# Side chains at the interface of a minibinder and a metal-binding protein

## The starting design

The target is a metal-binding protein from Pseudomonadota, or possibly one domain of it.

Target sequence: MTSRRSLMLGAAAAAALFPALGARATGPAITVHKDPSCGCCDGWVEHLRRAGFQVAVAEGDVQAAKHSLGVPEDLASCHTATVGGYVVEGHVPAHAITRLLAERPTIAGLAVPGMPAGSPGMEGGRPETYAVIAFAPAGRSTFGRYREARPA

Starting binder: QPPTMEDFRRAAERDPERFRRAYRRHREAYRRGDKEAADRVLADLLGISLEEARRYGQYAGSMFSWYMMQNQ

Structure prediction before any mutation:
């Protein structure tokens, strides 16, 4: 009698362990270098977290981080991030980062120069269509065009 | 209408020392999570209503930080 109950309880316990996979299912890790008082940077971080990224924030000398990571000065924005071996400069939508990580092109990173109105973290202005730029030592190209957080 | 980079440029040119003090006060309020204090700084600096500052606070605060980074 005890062996049948123990066996059934053991099977039920094993089945209950499968839901724990959701707790281990985490999105890509991204490190964001930002000024402590940058509000749009925080809005962008929240956008990434909502999209499932594991965001670590490194507050400090953002300009030093940009130079160390090889961010071109004319593509610069208010924050710099790294994810999956790529540099992500500025208000790059989570959709573009997800595509970057899926395709893994031979580039240094993605950039959204400046702070386009309506880009993630820049809500409240009149939305504009903006380009996500792929950059590498060999050159640059348009990775995609976006309005708000979605492909345009 | 949301604040613009030009609004920050004009505020900085009008009174540079007041502008730098406003940035420090806004930064301090933001770091302690005091959104109300941060929005009041923006309203005073830009000459907009507190309601407008509350509506655009993250957007305007981001422009404030970006302006300071470019003009260090």
């Amino acid at each position: 009698m005890t062996s049948r109950r123990s066996l059934m309880l053991g099977a039920a316990a094993a089945a209950a362990l499968f839901p724990a996979l959701g707790a281990r299912a985490t999105g890509p890790a991204i490190t964001v270098h930002k000024d402590p008082s940058c509000g749009c940077c925080d809005g962008w971080v929240e956008h990434l977290r909502r999209a499932g990224f594991q965001v670590a924030v490194a507050e400090g000398d953002v300009q030093a981080a940009k130079h160390s990571l090889g961010v071109p000065e004319d593509l610069a924005s208010c924050h710099t991030a790294t994810v999956g071996g790529y540099v992500v400069e500025g208000h790059v939508p989570a959709h573009a980062i997800t595509r970057l990580l899926a395709e893994r092109p031979t580039i240094a990173g993605l950039a959204v120069p400046g702070m386009p109105a309506g880009s993630p973290g820049m809500e409240g202005g009149r939305p504009e269509t903006y380009a996500v730029i792929a950059f590498a030592p060999a050159g640059r190209s348009t990775f995609g065009r976006y309005r708000e957080a979605r492909p345009a | 209408q949301p604040p613009t980079m030009e609004d920050f440029r004009r505020a900085a040119e009008r009174d540079p020392e007041r502008f730098r003090r406003a940035y420090r006060r806004h930064r301090e309020a933001y770091r302690r999570g005091d959104k109300e204090a941060a929005d009041r700084v923006l309203a005073d600096l830009l000459g907009i209503s507190l309601e407008e500052a509350r509506r655009y606070g993250q957007y305007a605060g981001s422009m404030f930080s970006w302006y300071m980074m470019q003009n260090q």

The binder is a helical miniprotein of 72 residues, and at the outset it has no well-defined position on the target. Every structure and effect described here comes from computation rather than measurement. Mutated positions always belong to the binder, and each trial starts from the best design so far.

## Helices 2 and 4

Trial 1 changes Tyr30 to Trp in helix 2. With the binder unplaced, the tyrosine has no known partners. Set against the starting design, the variant is predicted to bind less well. It remains unplaced, so contacts cannot say why.

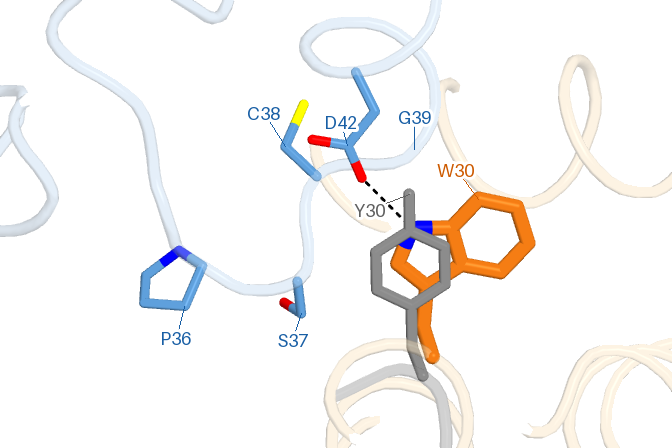
Tyr30 to Trp near target Pro36 to Gly39 and Asp42, with the old side chain gray, the new one orange and the target blue. Only one of the repeated predictions is pictured each time, with dashes for its possible hydrogen bonds; the description keeps to bonds found in a majority of the models.

Trial 2 shortens Gln58 to Asn in helix 4, again with no contacts to go on. The bottom line is no real change in predicted binding. The smaller amide leaves the pose uncertain.

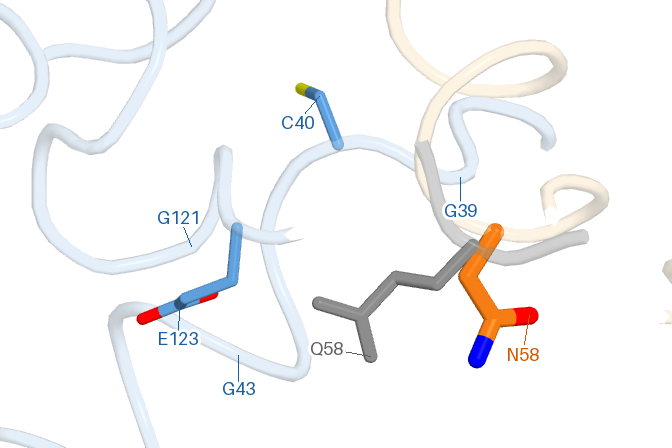
Gln58 to Asn near target Gly39, Cys40 and Glu123.

Trial 3 combines Arg27 to Lys and Arg31 to Gln in helix 2 with Gln58 to Lys. None has an established partner. The set seems to leave modelled affinity intact, and rearranging these charges does not settle the binder.

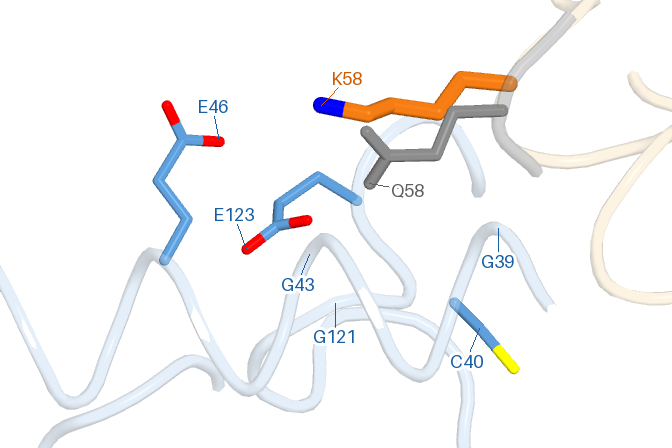
Gln58 to Lys near target Gly39, Glu46 and Glu123.

Trial 4 changes Tyr59 to Pro, Ser62 to Met and Trp66 to Glu, all in the still unplaced helix 4. Compared with the start, predicted binding is inferior. No reliable pose emerges. Proline tends to break helices, but the three effects cannot be separated.

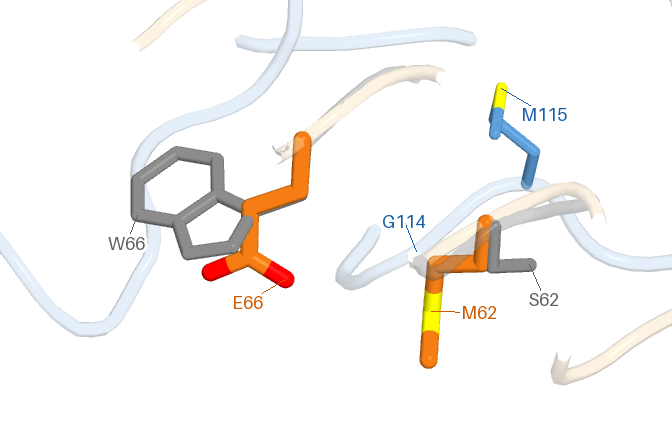
Ser62 to Met and Trp66 to Glu near target Gly114 and Met115, with the old binder laid onto the new pose.

Trial 5 joins Pro2 to Met, in the N-terminal loop, with Tyr30 to Trp and Ser65 to Gly. Their contacts are unknown. The net result is poorer predicted binding, still without a clear pose. Trp30 was unfavorable alone and may contribute here.

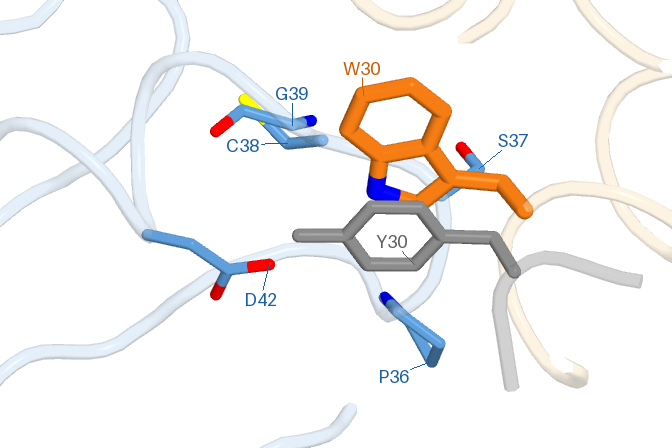
Tyr30 to Trp near target Ser37, Cys38 and Asp42.

Trial 6 changes Ser65 to Met in helix 4, where the serine has no assigned partner. This appears to enhance modelled affinity greatly, and the variant becomes the best design so far. The binder now takes a definite position, with Met65 against target Cys38 and Cys78. A long, flexible, nonpolar side chain probably suits these sulfur-containing residues and reaches surface that serine cannot.

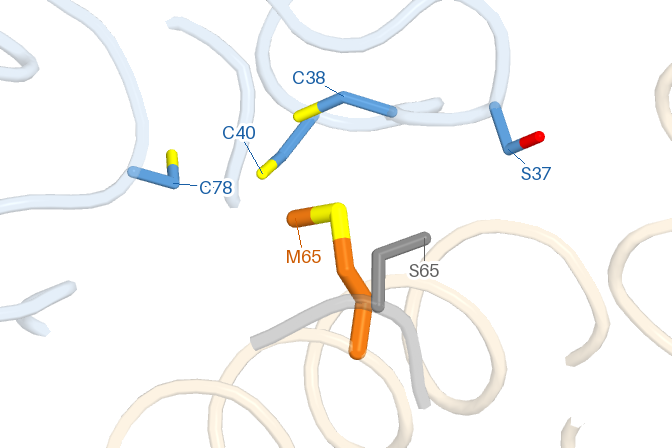
Ser65 to Met near target Cys38, Cys40 and Cys78.

## Along helix 4 and the target's loops

Trial 7 changes Tyr59 to Phe, removing the hydroxyl from a ring that lies on target Met122, Gly124 and Gly125. Against the best design so far, predicted binding is indistinguishable, and Tyr stays. Phe keeps those contacts and adds target Ala117, suggesting that the hydroxyl is dispensable.

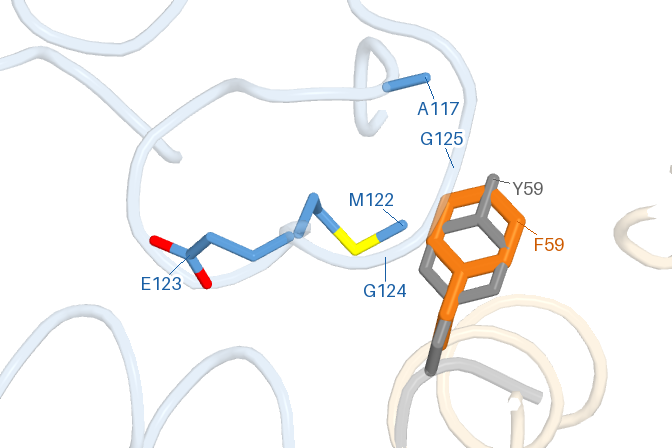
Tyr59 to Phe beside target Ala117 and Met122 to Gly125.

Trial 8 changes Trp66 to Thr. The tryptophan spans target Ser77, Cys78, Gly114 and Met115. The upshot is much poorer predicted binding. The pose becomes uncertain again, presumably because small threonine cannot bridge two target loops as the broad indole ring does.

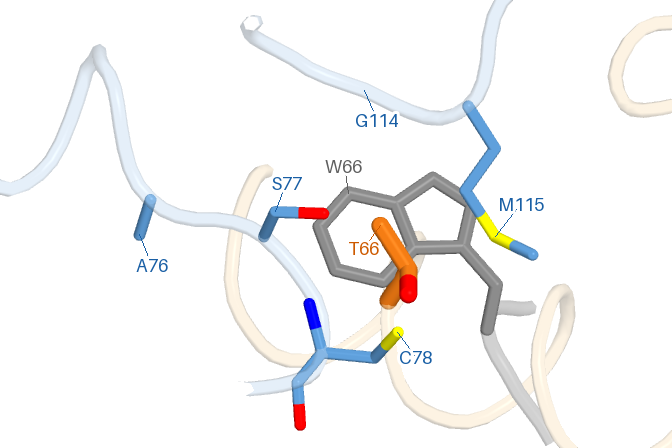
Trp66 to Thr near target Ser77, Cys78, Gly114 and Met115.

Trial 9 changes Met69, which touches target Cys78, to Leu. Modelled affinity seems unaffected, and Met is retained. Leu makes no lasting contact, while binder Tyr59 picks up target Glu123. Position 69 therefore looks peripheral.

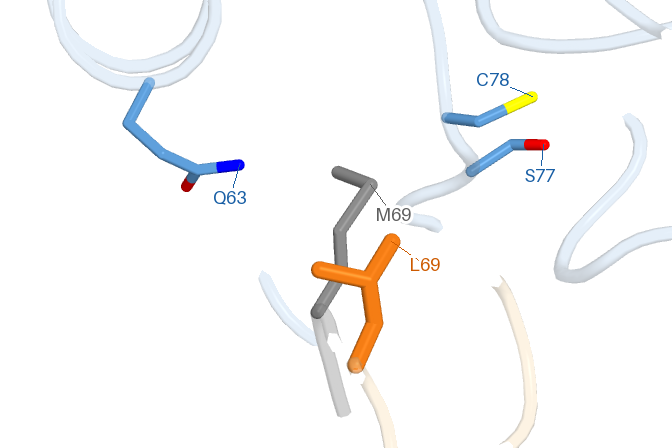
Met69 to Leu near target Gln63, Ser77 and Cys78.

Trial 10 changes Tyr59 to Ile, at the contact with target Met122, Gly124 and Gly125. Measured only in the sense of a computed comparison with the best design so far, binding is inferior. Ile reaches Met122 but neither glycine. Glycine leaves backbone exposed, and the flat ring of Tyr or Phe probably covers it better than a short, branched chain.

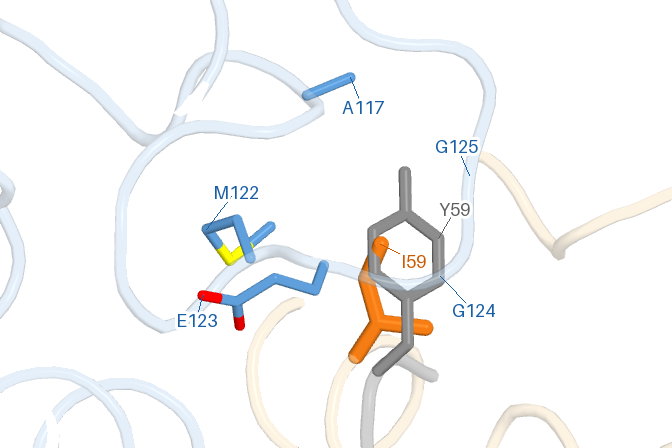
Tyr59 to Ile beside target Met122, Gly124 and Gly125.

Trial 11 combines Arg31 to Gln, Gln58 to Asn and Met63 to Ile. Beforehand, Arg31 rests on target Pro36, Gln58 meets target Gly39, and Met63 grazes target Met115. The bottom line is improved predicted binding, and all three mutations are carried forward. Gln31 touches target Ser37 as well as Pro36, Asn58 has no persistent partner, and Ile63 and binder Ser62 both meet target Met122. The added packing may explain the gain, but no single mutation can take credit.

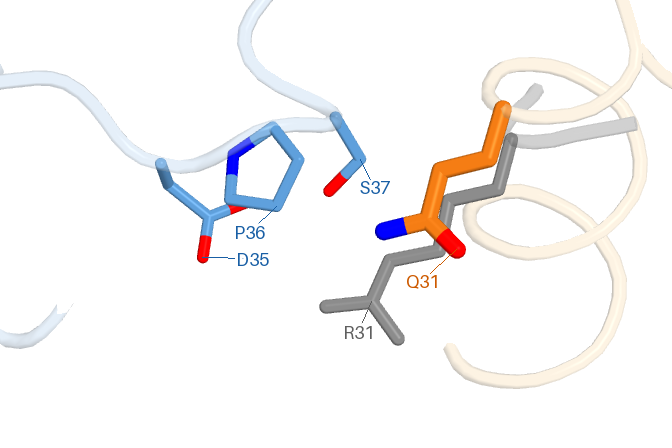
Arg31 to Gln beside target Asp35, Pro36 and Ser37.

## Around target Asp35 to Asp42 and the neighboring loops

Trial 12 changes Gln31 to Phe, Trp66 to Leu and Met69 to Tyr. Gln31 lies on target Pro36 and Ser37, Trp66 bridges its two loops, and Met69 touches target Cys78. Together they seem to diminish modelled affinity sharply. The binder loses its defined position. Removing Trp66 is a plausible cause given trial 8, though the other two may contribute.

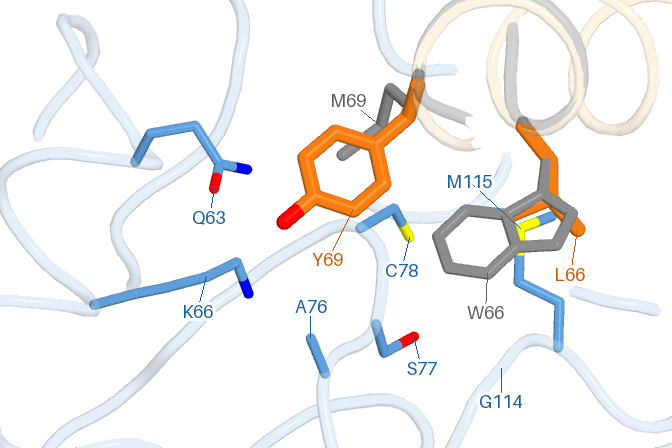
Met69 to Tyr and Trp66 to Leu near target Ser77, Cys78 and Met115, with the variant laid onto the earlier design's pose.

Trial 13 changes Tyr30 to Leu. The tyrosine covers target Ser37, Cys38 and Gly39 and hydrogen-bonds to target Asp42. Beside the best design so far, predicted binding is far inferior. Leu only brushes Ser37, and binder Arg27 loses its hydrogen bond to that serine while Gln31 loses contact with it. The tyrosine's ring and hydroxyl apparently help hold its neighbors in place too.

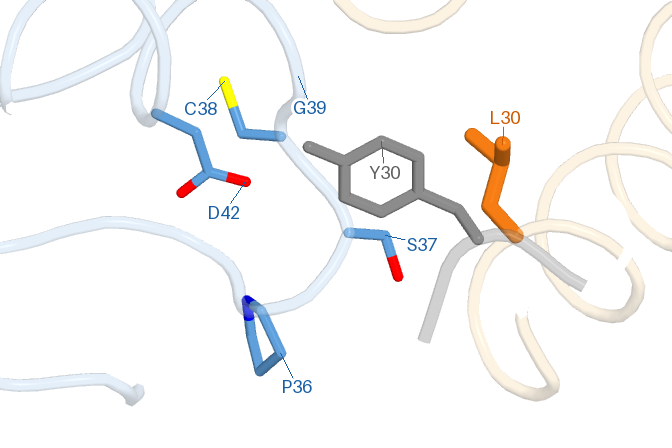
Tyr30 to Leu near target Ser37, Cys38, Gly39 and Asp42.

Trial 14 changes Arg27 to Trp. The arginine forms a salt bridge with target Asp35, and both packs against and hydrogen-bonds to target Ser37. The result is much poorer predicted binding. No dependable pose remains, probably because a bulky, neutral ring cannot replace the charge pairing.

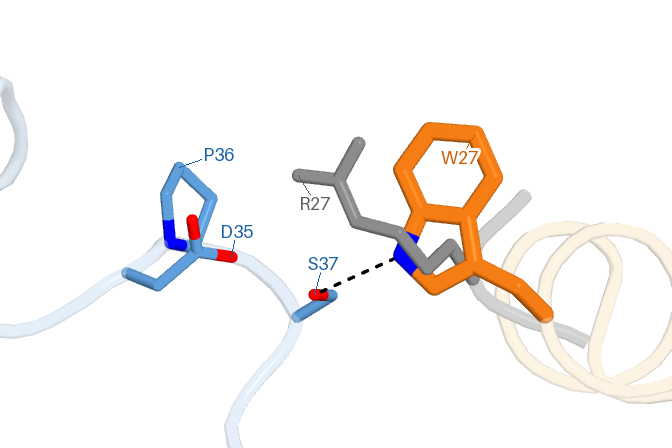
Arg27 to Trp near target Asp35, Pro36 and Ser37.

Trial 15 changes Ser62 to Ala. The serine sits against target Cys40 and Met122 and hydrogen-bonds to the Cys40 backbone. This appears to reduce modelled affinity greatly. Ala keeps both packing contacts, which points to the lost hydrogen bond as the cause.

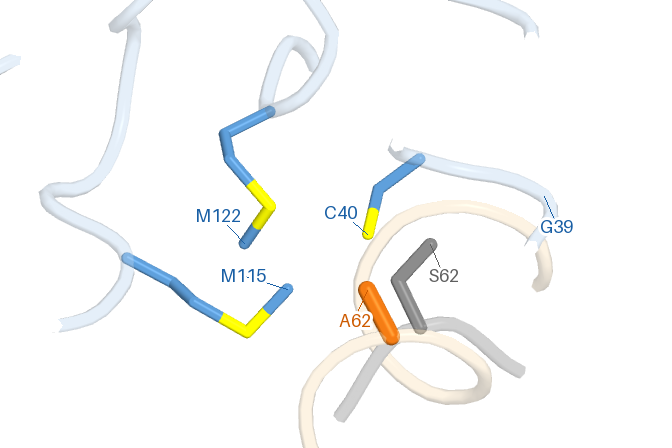
Ser62 to Ala beside target Cys40 and Met122.

Trial 16 combines Pro2 to Met, Tyr30 to Phe and Ser62 to Asp. Pro2 touches target Gly125, while Tyr30 and Ser62 hydrogen-bond to target Asp42 and Cys40, respectively. Set against the best design so far, the variant is predicted to bind far less well. Its placement is uncertain. Two bonding hydroxyls disappear and a charge enters a close-packed spot, but the blame cannot be apportioned.

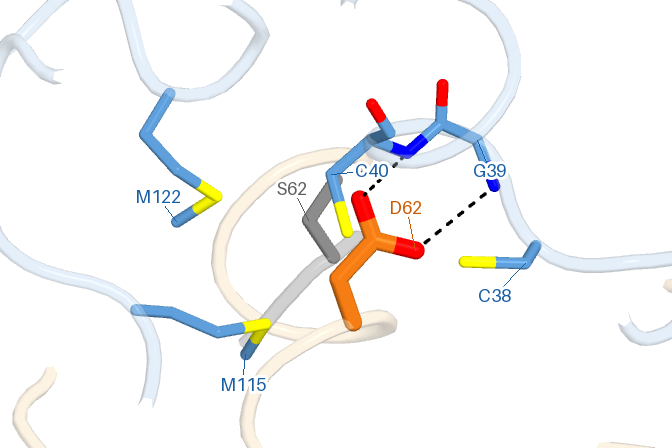
Ser62 to Asp near target Cys38, Cys40 and Met122.

Trial 17 changes only Pro2, the contact with target Gly125, to Lys. The bottom line is much poorer predicted binding. The pose is no longer reliable. One small contact hardly explains so large an effect, though proline's rigidity may help organize the binder's N-terminus.

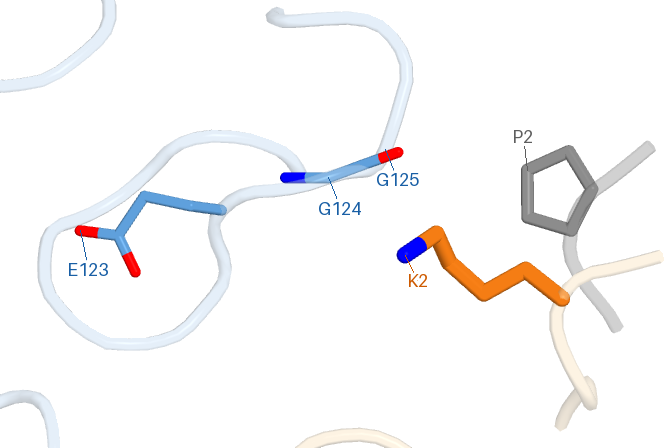
Pro2 to Lys near target Glu123, Gly124 and Gly125.

Trial 18 changes Gln31, lying on target Pro36 and Ser37, to Ile. This seems to enhance modelled affinity greatly, and the mutation is kept. Ile touches the same two residues, while binder Ser62 loses contact with target Met122, so the contacts alone do not explain the gain. A compact, nonpolar side chain may simply fit the proline ring better than an amide does.

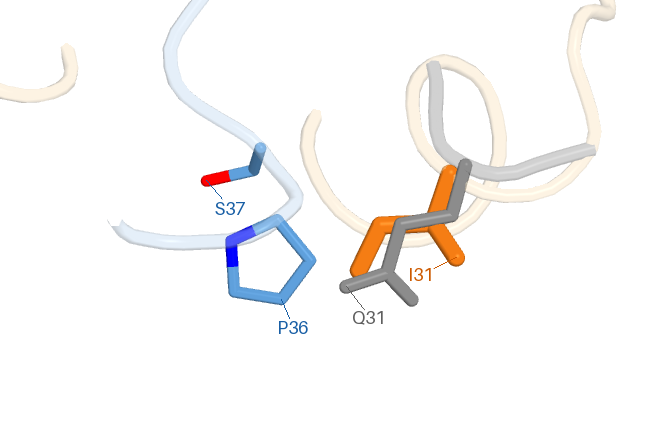
Gln31 to Ile beside target Pro36 and Ser37.

## The whole interface

The best design overall comes from trial 18 and carries Ile31, Asn58, Ile63 and Met65. It has a well-defined modelled interface and is predicted to bind far better than the start.

Final binder: QPPTMEDFRRAAERDPERFRRAYRRHREAYIRGDKEAADRVLADLLGISLEEARRYGNYAGSIFMWYMMQNQ

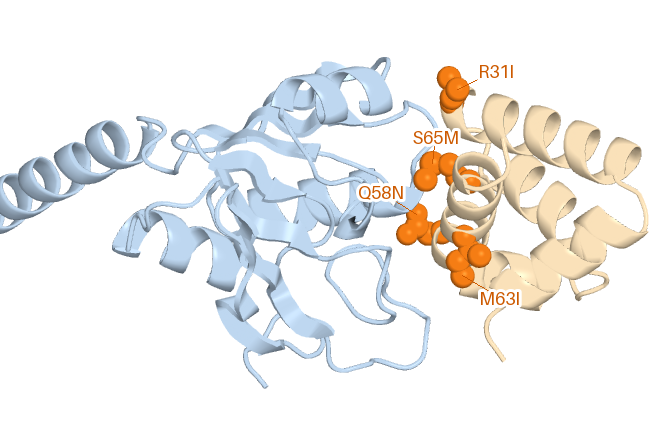
The final complex, with the target pale blue, the binder pale orange and the side chains that differ from the start as orange spheres.

On binder helix 2, the predictions favor Arg27 to pair with target Asp35, Tyr30 to cover target Ser37 to Gly39 and bond to Asp42, and nonpolar Ile31 against target Pro36. On helix 4, they favor an aromatic ring at 59 over the target's glycine-rich loop, a serine hydroxyl at 62 for the target Cys40 backbone, Met65 against target Cys38 and Cys78, and Trp66 across the loops bearing target Cys78 and Met115. Positions 58 and 69 appear more tolerant.

The predictions disfavor replacing the rings at 30, 59 or 66 with smaller, nonaromatic side chains, removing the polar groups at 27 or 62, and exchanging Pro2 for lysine. This target appears to want close nonpolar packing on its loops, held in register by a few well-placed polar bonds.